Student: The target is a four-helix bundle copper-binding protein from Algoriphagus: MNTVNKITSSLIESCELCIDACVRCIDSCKGKPGMADCIKYCERCVDSCKDCIAANESSSLDRAVAMQHCVDACYNCAKECEKHEHDACIKCAEACRACIAECEMMLA

The starting binder is a nanobody: EVQLVESGGGVVQPGGSLRLSCVASRIIFRLRLMAWYRQTPGNQRDWLATIFRGGRTDYADSVKGRFTVSRDNAKNTVYLQMNSLRPEDTALYYCRDLIYNYWGQGTLVTVSS

Co-folded model of the target and the binder:
């Protein structure tokens, strides 16, 4: 595996981990008062991570745009999730920040 | 459209084992991010396990060490091996595609004491 394929595979895995954590966070937050923003940001983060995976797998010319959108969505999601002490929110914030790091490394 | 079909449920004694299957149908396929959930009447669906495209797995504490999720990409199938079953494992078991948010119809597991 050459360096480019290894970096792209690491990014895609981080996006998948982020999706898993955000979906579990959404499931945990449904029906609970005060969690509407957390759900909203997790949903946006999931959508951005899906787009990031798709753009990187297709070698799309707009993958840099998708990665930047993913950074923005993951940042907003992490900031919101860090306001809460629920285990799912803590794990979601950690996954989002790891995903940011992977995307920023590739954008550099 | 992805269709997810679970199978392998049934009645088993405590301490027994079952293997559940989830088959995905689609012209262009690769199962990516798949999870197992279960549901008892009147309750929300509980997450049990996730399997990632590359084979990494994660489990809920309640099933860790007893349940194993695996995949066979050639067959578009995800499995849940359930060992050391307990009466509290009685539930309707679902697979879920986390990328597209599709659910199967479920397969019933009954652990009779």
């Amino acid at each position: 595996m050459n360096t480019v394929n290894k970096i792209t595979s690491s990014l895609i895995e981080s996006c998948e981990l982020c999706i898993d954590a955000c979906v579990r966070c959404i499931d945990s937050c449904k029906g609970k008062p005060g969690m509407a923003d957390c759900i909203k940001y997790c949903e946006r983060c999931v959508d951005s991570c899906k787009d990031c995976i798709a753009a990187n797998e297709s070698s799309s010319l707009d993958r840099a745009v998708a990665m930047q959108h993913c950074v923005d969505a993951c940042y907003n999601c992490a900031k919101e999730c860090e306001k809460h002490e629920h285990d799912a929110c803590i794990k979601c914030a950690e996954a989002c920040r790891a995903c940011i790091a992977e995307c920023e490394m590739m954008l550099a | 459209e992805v269709q997810l079909v679970e199978s392998g449920g049934g009645v088993v004694q405590p301490g027994g084992s079952l293997r559940l299957s989830c088959v995905a149908s689609r012209i262009i396929f690769r199962l990516r991010l798949m999870a197992w959930y279960r549901q008892t009447p009147g309750n929300q669906r509980d997450w049990l396990a996730t399997i990632f495209r590359g084979g990494r797995t994660d489990y809920a504490d309640s099933v860790k060490g007893r349940f194993t999720v695996s995949r066979d990409n050639a067959k578009n199938t995800v499995y849940l091996q359930m060992n050391s079953l307990r009466p509290e494992d009685t539930a309707l078991y679902y697979c879920r595609d986390l990328i597209y948010n599709y659910w199967g119809q479920g397969t019933l597991v009954t652990v009779s004491s």

Where is the site?

Tutor: It is a helical surface where the target's acidic Glu13, Glu16, Asp20, Asp27 and Glu57 mix with hydrophobic Ile12, Leu17, Ile19, Val23 and Ile53, plus Ser9, Arg24 and Lys50. Numbering is sequential along each chain, with no antibody scheme. All structures here are model-generated, and binding effects are predicted from them, not measured.

Student: The starting binder has no reliable pose, so its contacts are unknown. Is the CDR2 swap F52K harmful or helpful?

Tutor: Harmful, by prediction. This mutant also lacks a reliable pose, so no contacts explain why. The start remains our template, the best design so far.

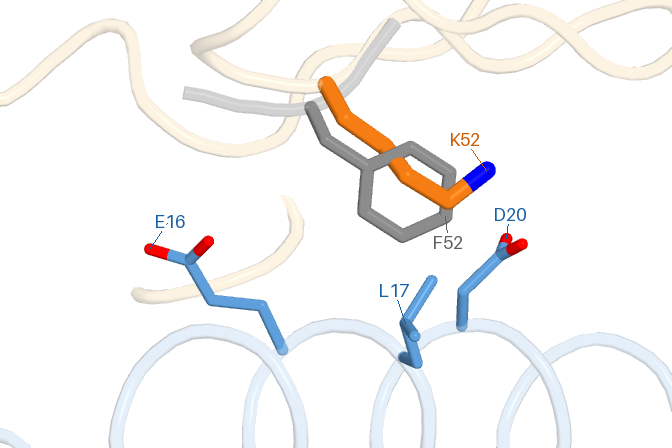
F52K near target Glu16, Leu17 and Asp20, with the old side chain gray, the new one orange and target residues blue. These views use one predicted model apiece and draw its polar contacts as dashes; the text counts only contacts that most of the models share.

Student: How would you categorise T50G+R53Y+R56N, on that same unplaced loop?

Tutor: Affinity-reducing, as modelled. No clear pose emerges, and no single swap can be blamed.

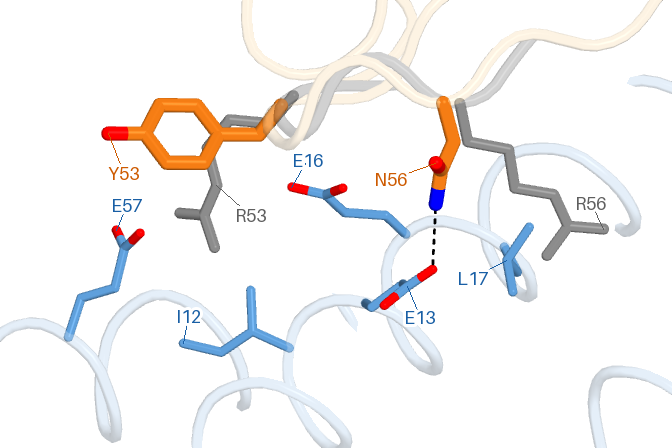
R53Y+R56N near target Ile12, Glu13, Glu16, Leu17 and Glu57.

Student: Does R32M+T50H+R56W+L98Y, spanning all three CDRs, improve on the template?

Tutor: No, predicted binding declines. The binder's placement stays uncertain, leaving the cause open.

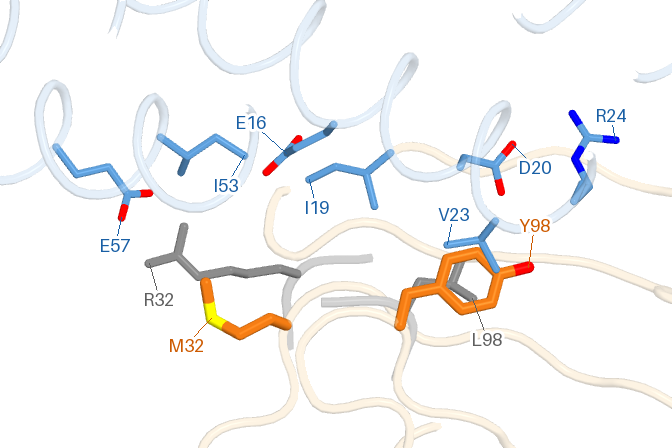
L98Y+R32M near target Glu16, Ile19, Asp20, Val23 and Glu57.

Student: Which direction does binding move with R53G alone?

Tutor: Sharply upward in the prediction, making this the template. A defined pose appears, with binder Gly53 hydrogen-bonding through its backbone to target Glu16. Glycine's flexibility may help this version of the loop settle against the helix.

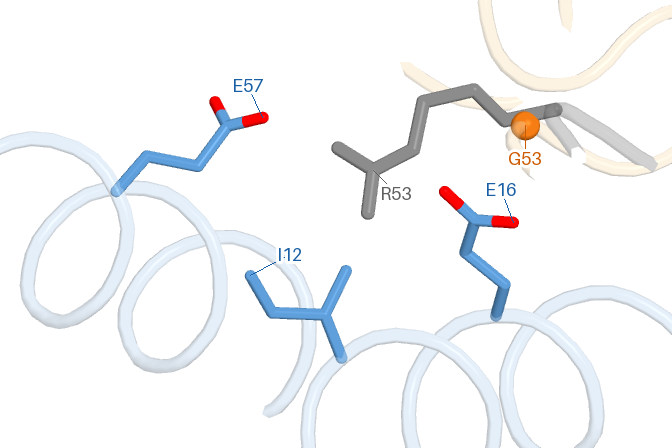
R53G near target Ile12, Glu16 and Glu57.

Student: Characterise R30Y+T50V+L98T. Binder Thr50 and Leu98 both rest against target Asp20, the threonine also hydrogen-bonding to it, while binder Arg30 has no steady partner.

Tutor: Very unfavourable: modelled binding suffers. Binder Val50 only grazes target Asp20, binder Thr98 shifts to target Val23, and the tyrosine finds no lasting contact. Valine lacks threonine's hydroxyl, so the lost hydrogen bond is a plausible cause, though it is not isolated.

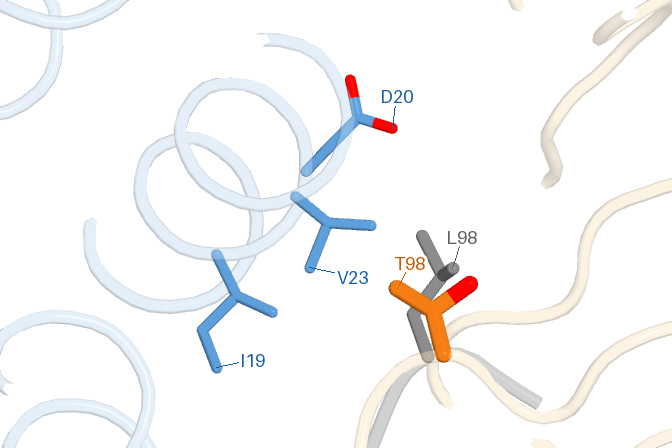
L98T near target Ile19, Asp20 and Val23.

Student: Is L98A, shortening the leucine beside target Asp20, harmful or helpful?

Tutor: Very harmful, by prediction. The binder loses its defined pose, suggesting that leucine's bulk helps seat CDR3 in this template.

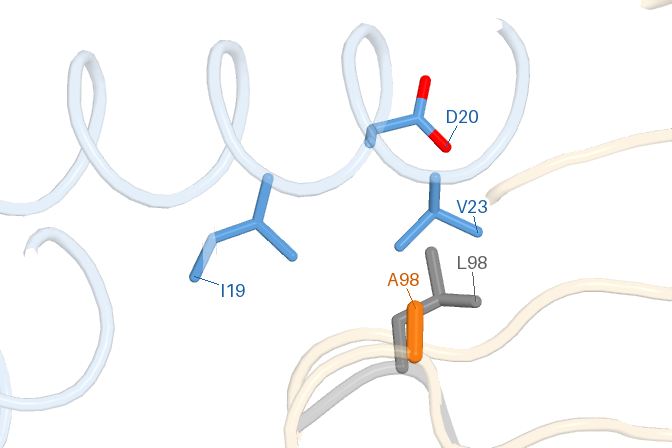
L98A near target Ile19, Asp20 and Val23.

Student: Binder Leu33 lies against target Glu16 and Ile19. How would you categorise L33N?

Tutor: Strongly affinity-reducing, as computed, and again the pose becomes uncertain. Asparagine is similar in size but polar, probably a poor partner for the target's Ile19.

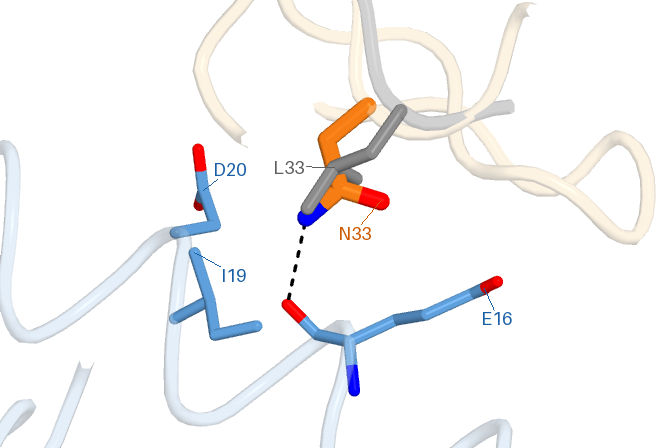
L33N near target Glu16, Ile19 and Asp20.

Student: Binder Phe29 has no steady contact, Gly53 has its backbone bond to target Glu16, and binder Gly54 just brushes that glutamate. Does F29P+G53R+G54Y improve on the template?

Tutor: Yes, predicted binding improves, and this becomes the template. Binder Arg53 keeps the backbone bond, touches target Ile12 and forms salt bridges with target Glu16 and Glu57, while binder Arg32 loses its bridge to Glu16. The tyrosine covers target Ser9 and Glu13; the proline has no steady partner. Arginine suits this acidic patch, yet removing it helps the starting design, so its value probably depends on the accompanying swaps.

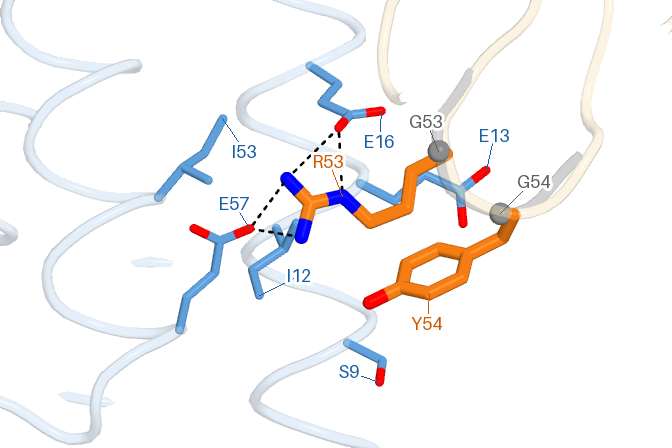
G53R+G54Y near target Ser9, Ile12, Glu13, Glu16 and Glu57.

Student: Which way does binding move with Y54S+R56T+I99V? Besides that tyrosine, it replaces binder Arg56, against target Leu17, and binder Ile99, whose backbone bonds to target Lys50.

Tutor: Steeply downward, as modelled. The serine hydrogen-bonds to target Glu13 but loses the ring's packing, the threonine leaves target Leu17, and the valine keeps the backbone bond. The smaller CDR2 side chains probably cover too little of the helix.

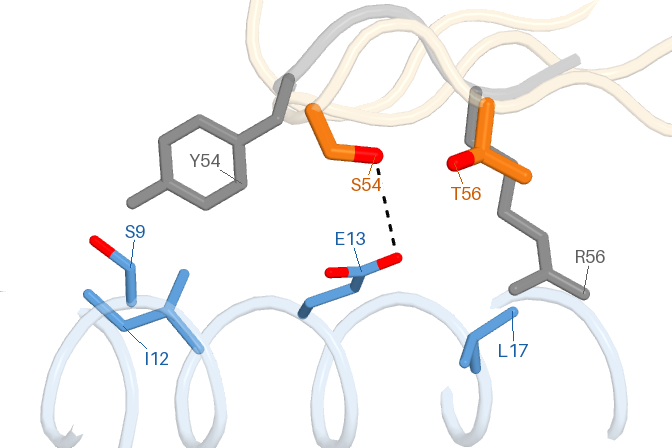
Y54S+R56T near target Ser9, Ile12, Glu13 and Leu17.

Student: Characterise L33I+Y54T+L98W. The old residues touch target Glu16 and Ile19, Ser9 and Glu13, and Asp20, respectively.

Tutor: Unfavourable: predicted binding suffers. The isoleucine keeps both partners, the threonine keeps only target Glu13, and the tryptophan spreads over target Ile19, Asp20 and Val23, hydrogen-bonding to the aspartate. Binder Arg30 and Arg32 gain salt bridges, but Arg53 loses its backbone bond and its hold on target Ile12 and Glu57. That disturbance of CDR2 may outweigh the gains.

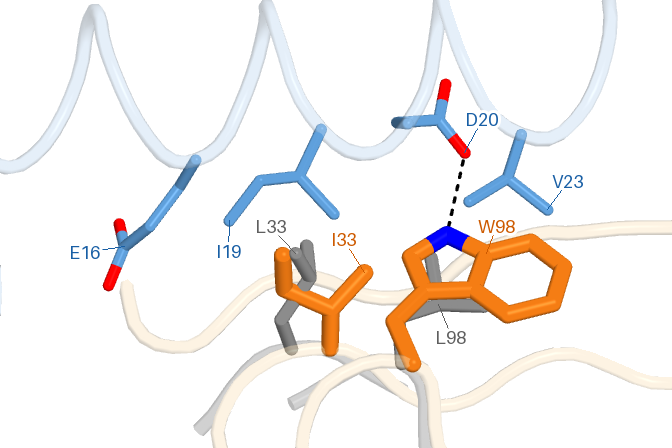
L98W+L33I near target Glu16, Ile19, Asp20 and Val23.

Student: Binder Phe52 sits against target Glu16, Leu17 and Asp20. Is F52H harmful or helpful?

Tutor: Very harmful, by prediction. Histidine keeps those partners and adds a hydrogen bond to target Asp20, so the contacts do not explain the drop.

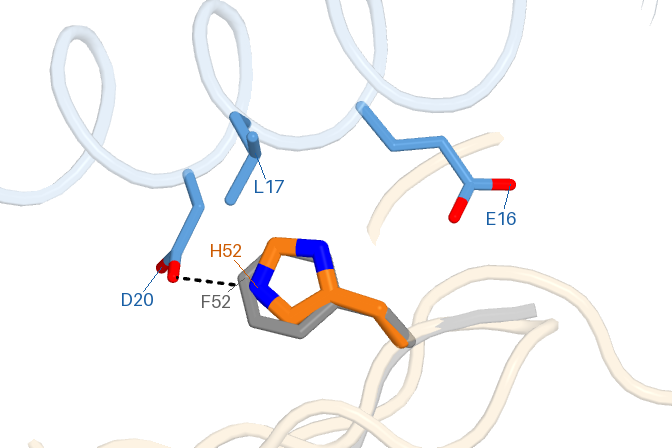
F52H near target Glu16, Leu17 and Asp20.

Student: How would you categorise I99Q, at the backbone bond to target Lys50?

Tutor: Roughly affinity-neutral, as computed, so the template stays. The bond persists, probably because it depends little on the side chain.

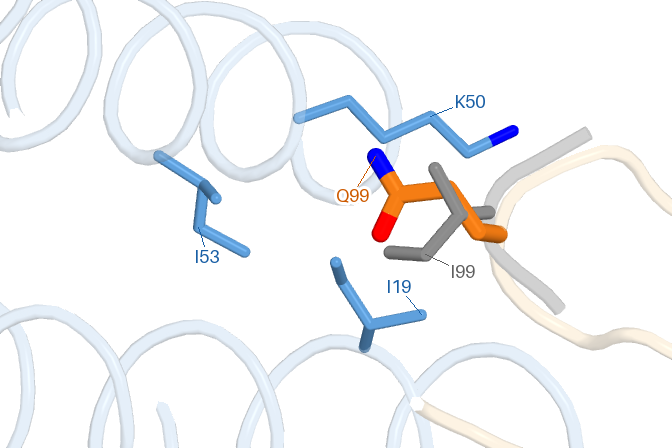
I99Q near target Ile19, Lys50 and Ile53.

Student: Does F52I+R56K+R96K+I99L improve on the template? Binder Arg96 forms a salt bridge with target Asp27; the others make the packing and backbone contacts already described.

Tutor: No, predicted binding declines greatly. Binder Ile52 touches target Glu13 and Leu17, binder Lys56 trades that leucine for a bridge to target Glu13, and binder Leu99 keeps the backbone bond. Binder Lys96 loses target Asp27, and binder Leu98 exchanges target Asp20 for a backbone bond to target Lys50. The lost bridge may matter, but the swaps cannot be separated.

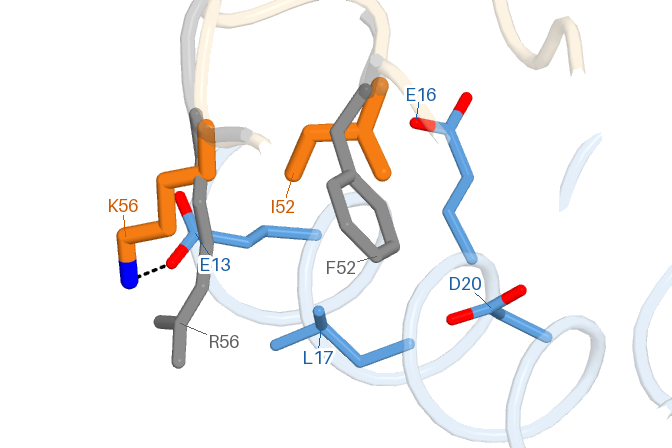
F52I+R56K near target Glu13, Glu16, Leu17 and Asp20.

Student: Which direction does binding move with R32H+R53G+R96E+N101P? These arginines pair with target Glu57, Glu16 and Asp27 between them, and binder Asn101 grazes target Lys50.

Tutor: Far downward, as modelled. Those bridges disappear, though the glycine keeps the backbone bond and the proline still grazes the lysine. Binder Arg30 and Arg45 pick up target Glu57 and Asp27, apparently without compensating. Removing three positive charges and adding a negative one likely suits this acidic surface poorly.

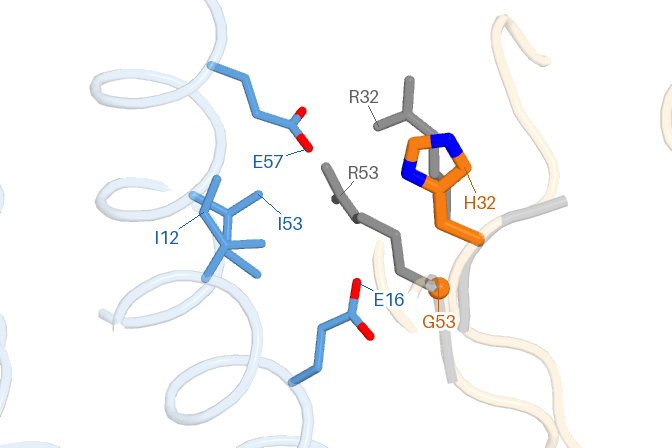
R53G+R32H near target Ile12, Glu16, Ile53 and Glu57.

Student: Characterise R32K+F52T+D58N+Y100K. Binder Arg32 pairs with target Glu57, and binder Phe52 covers target Glu16, Leu17 and Asp20. Binder Asp58 bridges to target Arg24 but lies near Asp20, while binder Tyr100 has no steady partner.

Tutor: Favourable: predicted binding improves, giving a new template. Binder Lys32 keeps the bridge, Lys100 stays unengaged, and Thr52 hydrogen-bonds to target Glu13 while touching target Leu17. Binder Asn58 hydrogen-bonds to target Asp20, and binder Tyr37 to target Arg24. Binder Tyr54 gains target Ile12, while binder Leu98 leaves target Asp20. Replacing repulsion between aspartates with a hydrogen bond plausibly helps, though no mutant isolates it.

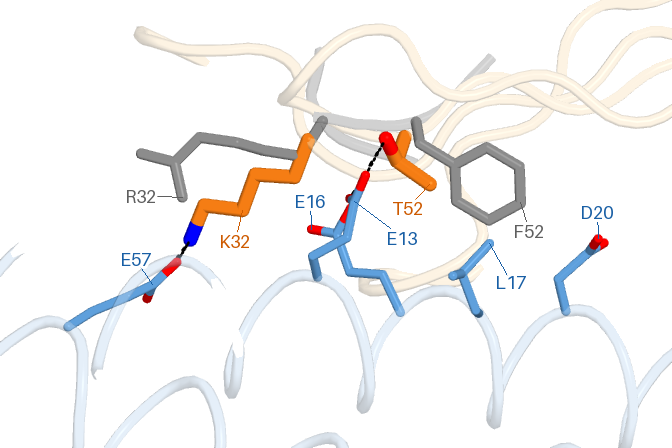
F52T+R32K near target Glu13, Glu16, Leu17, Asp20 and Glu57.

Student: Binder Arg56 still leans on target Leu17. Is R56H harmful or helpful?

Tutor: Neither; it is predicted to be roughly neutral, and the template stays. Histidine instead touches and hydrogen-bonds to target Glu13, perhaps an even trade.

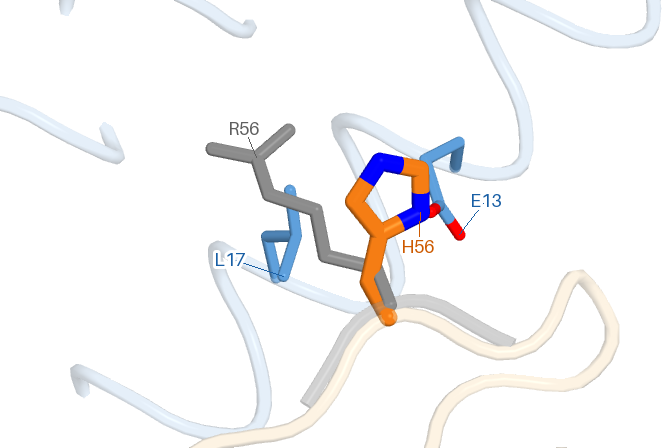
R56H near target Glu13 and Leu17.

Student: Which design is best overall?

Tutor: The one carrying F29P+R32K+F52T+G54Y+D58N+Y100K, with a confidently modelled interface and far better predicted binding than the start: EVQLVESGGGVVQPGGSLRLSCVASRIIPRLKLMAWYRQTPGNQRDWLATITRYGRTNYADSVKGRFTVSRDNAKNTVYLQMNSLRPEDTALYYCRDLIKNYWGQGTLVTVSS

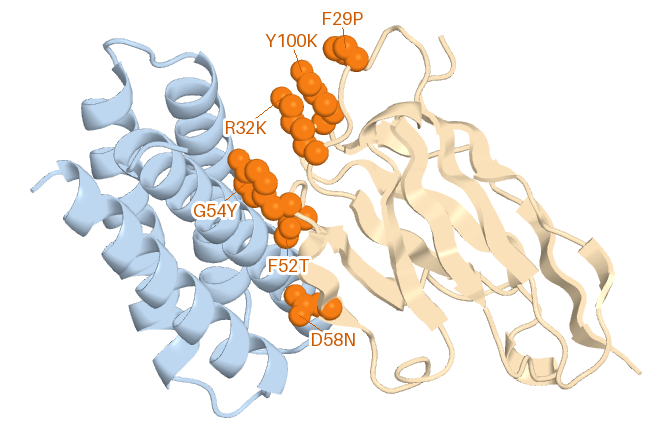
The final complex, with the target pale blue, the binder pale orange and side chains that differ from the start as orange spheres.

Student: What does this target want from a binder?

Tutor: The predictions favour positive charges and hydrogen-bond donors facing its acids, with packing in between. CDR2 carries most of the interface. Binder Arg53 pairs with target Glu16 and Glu57, and the large ring of binder Tyr54 covers target Ser9, Ile12 and Glu13. The binder's neutral, polar Thr50 and Asn58 bond to target Asp20, and binder Thr52 to target Glu13. Several of these arrive together, so their individual worth is uncertain.

Elsewhere on the binder, the predictions favour a positive residue at 32, hydrophobic Leu33, and framework Tyr37 and Trp47 against target Arg24. Binder position 99 bonds through its backbone and tolerates glutamine, while 56 tolerates histidine. Binder Arg96 and Leu98 seem worth keeping, although neither has a steady contact in the final model.

They disfavour asparagine at binder position 33, alanine at 98, histidine or lysine at 52, and combinations that shrink Tyr54 or strip positive charge. An extra hydrogen bond alone does not ensure better predicted binding.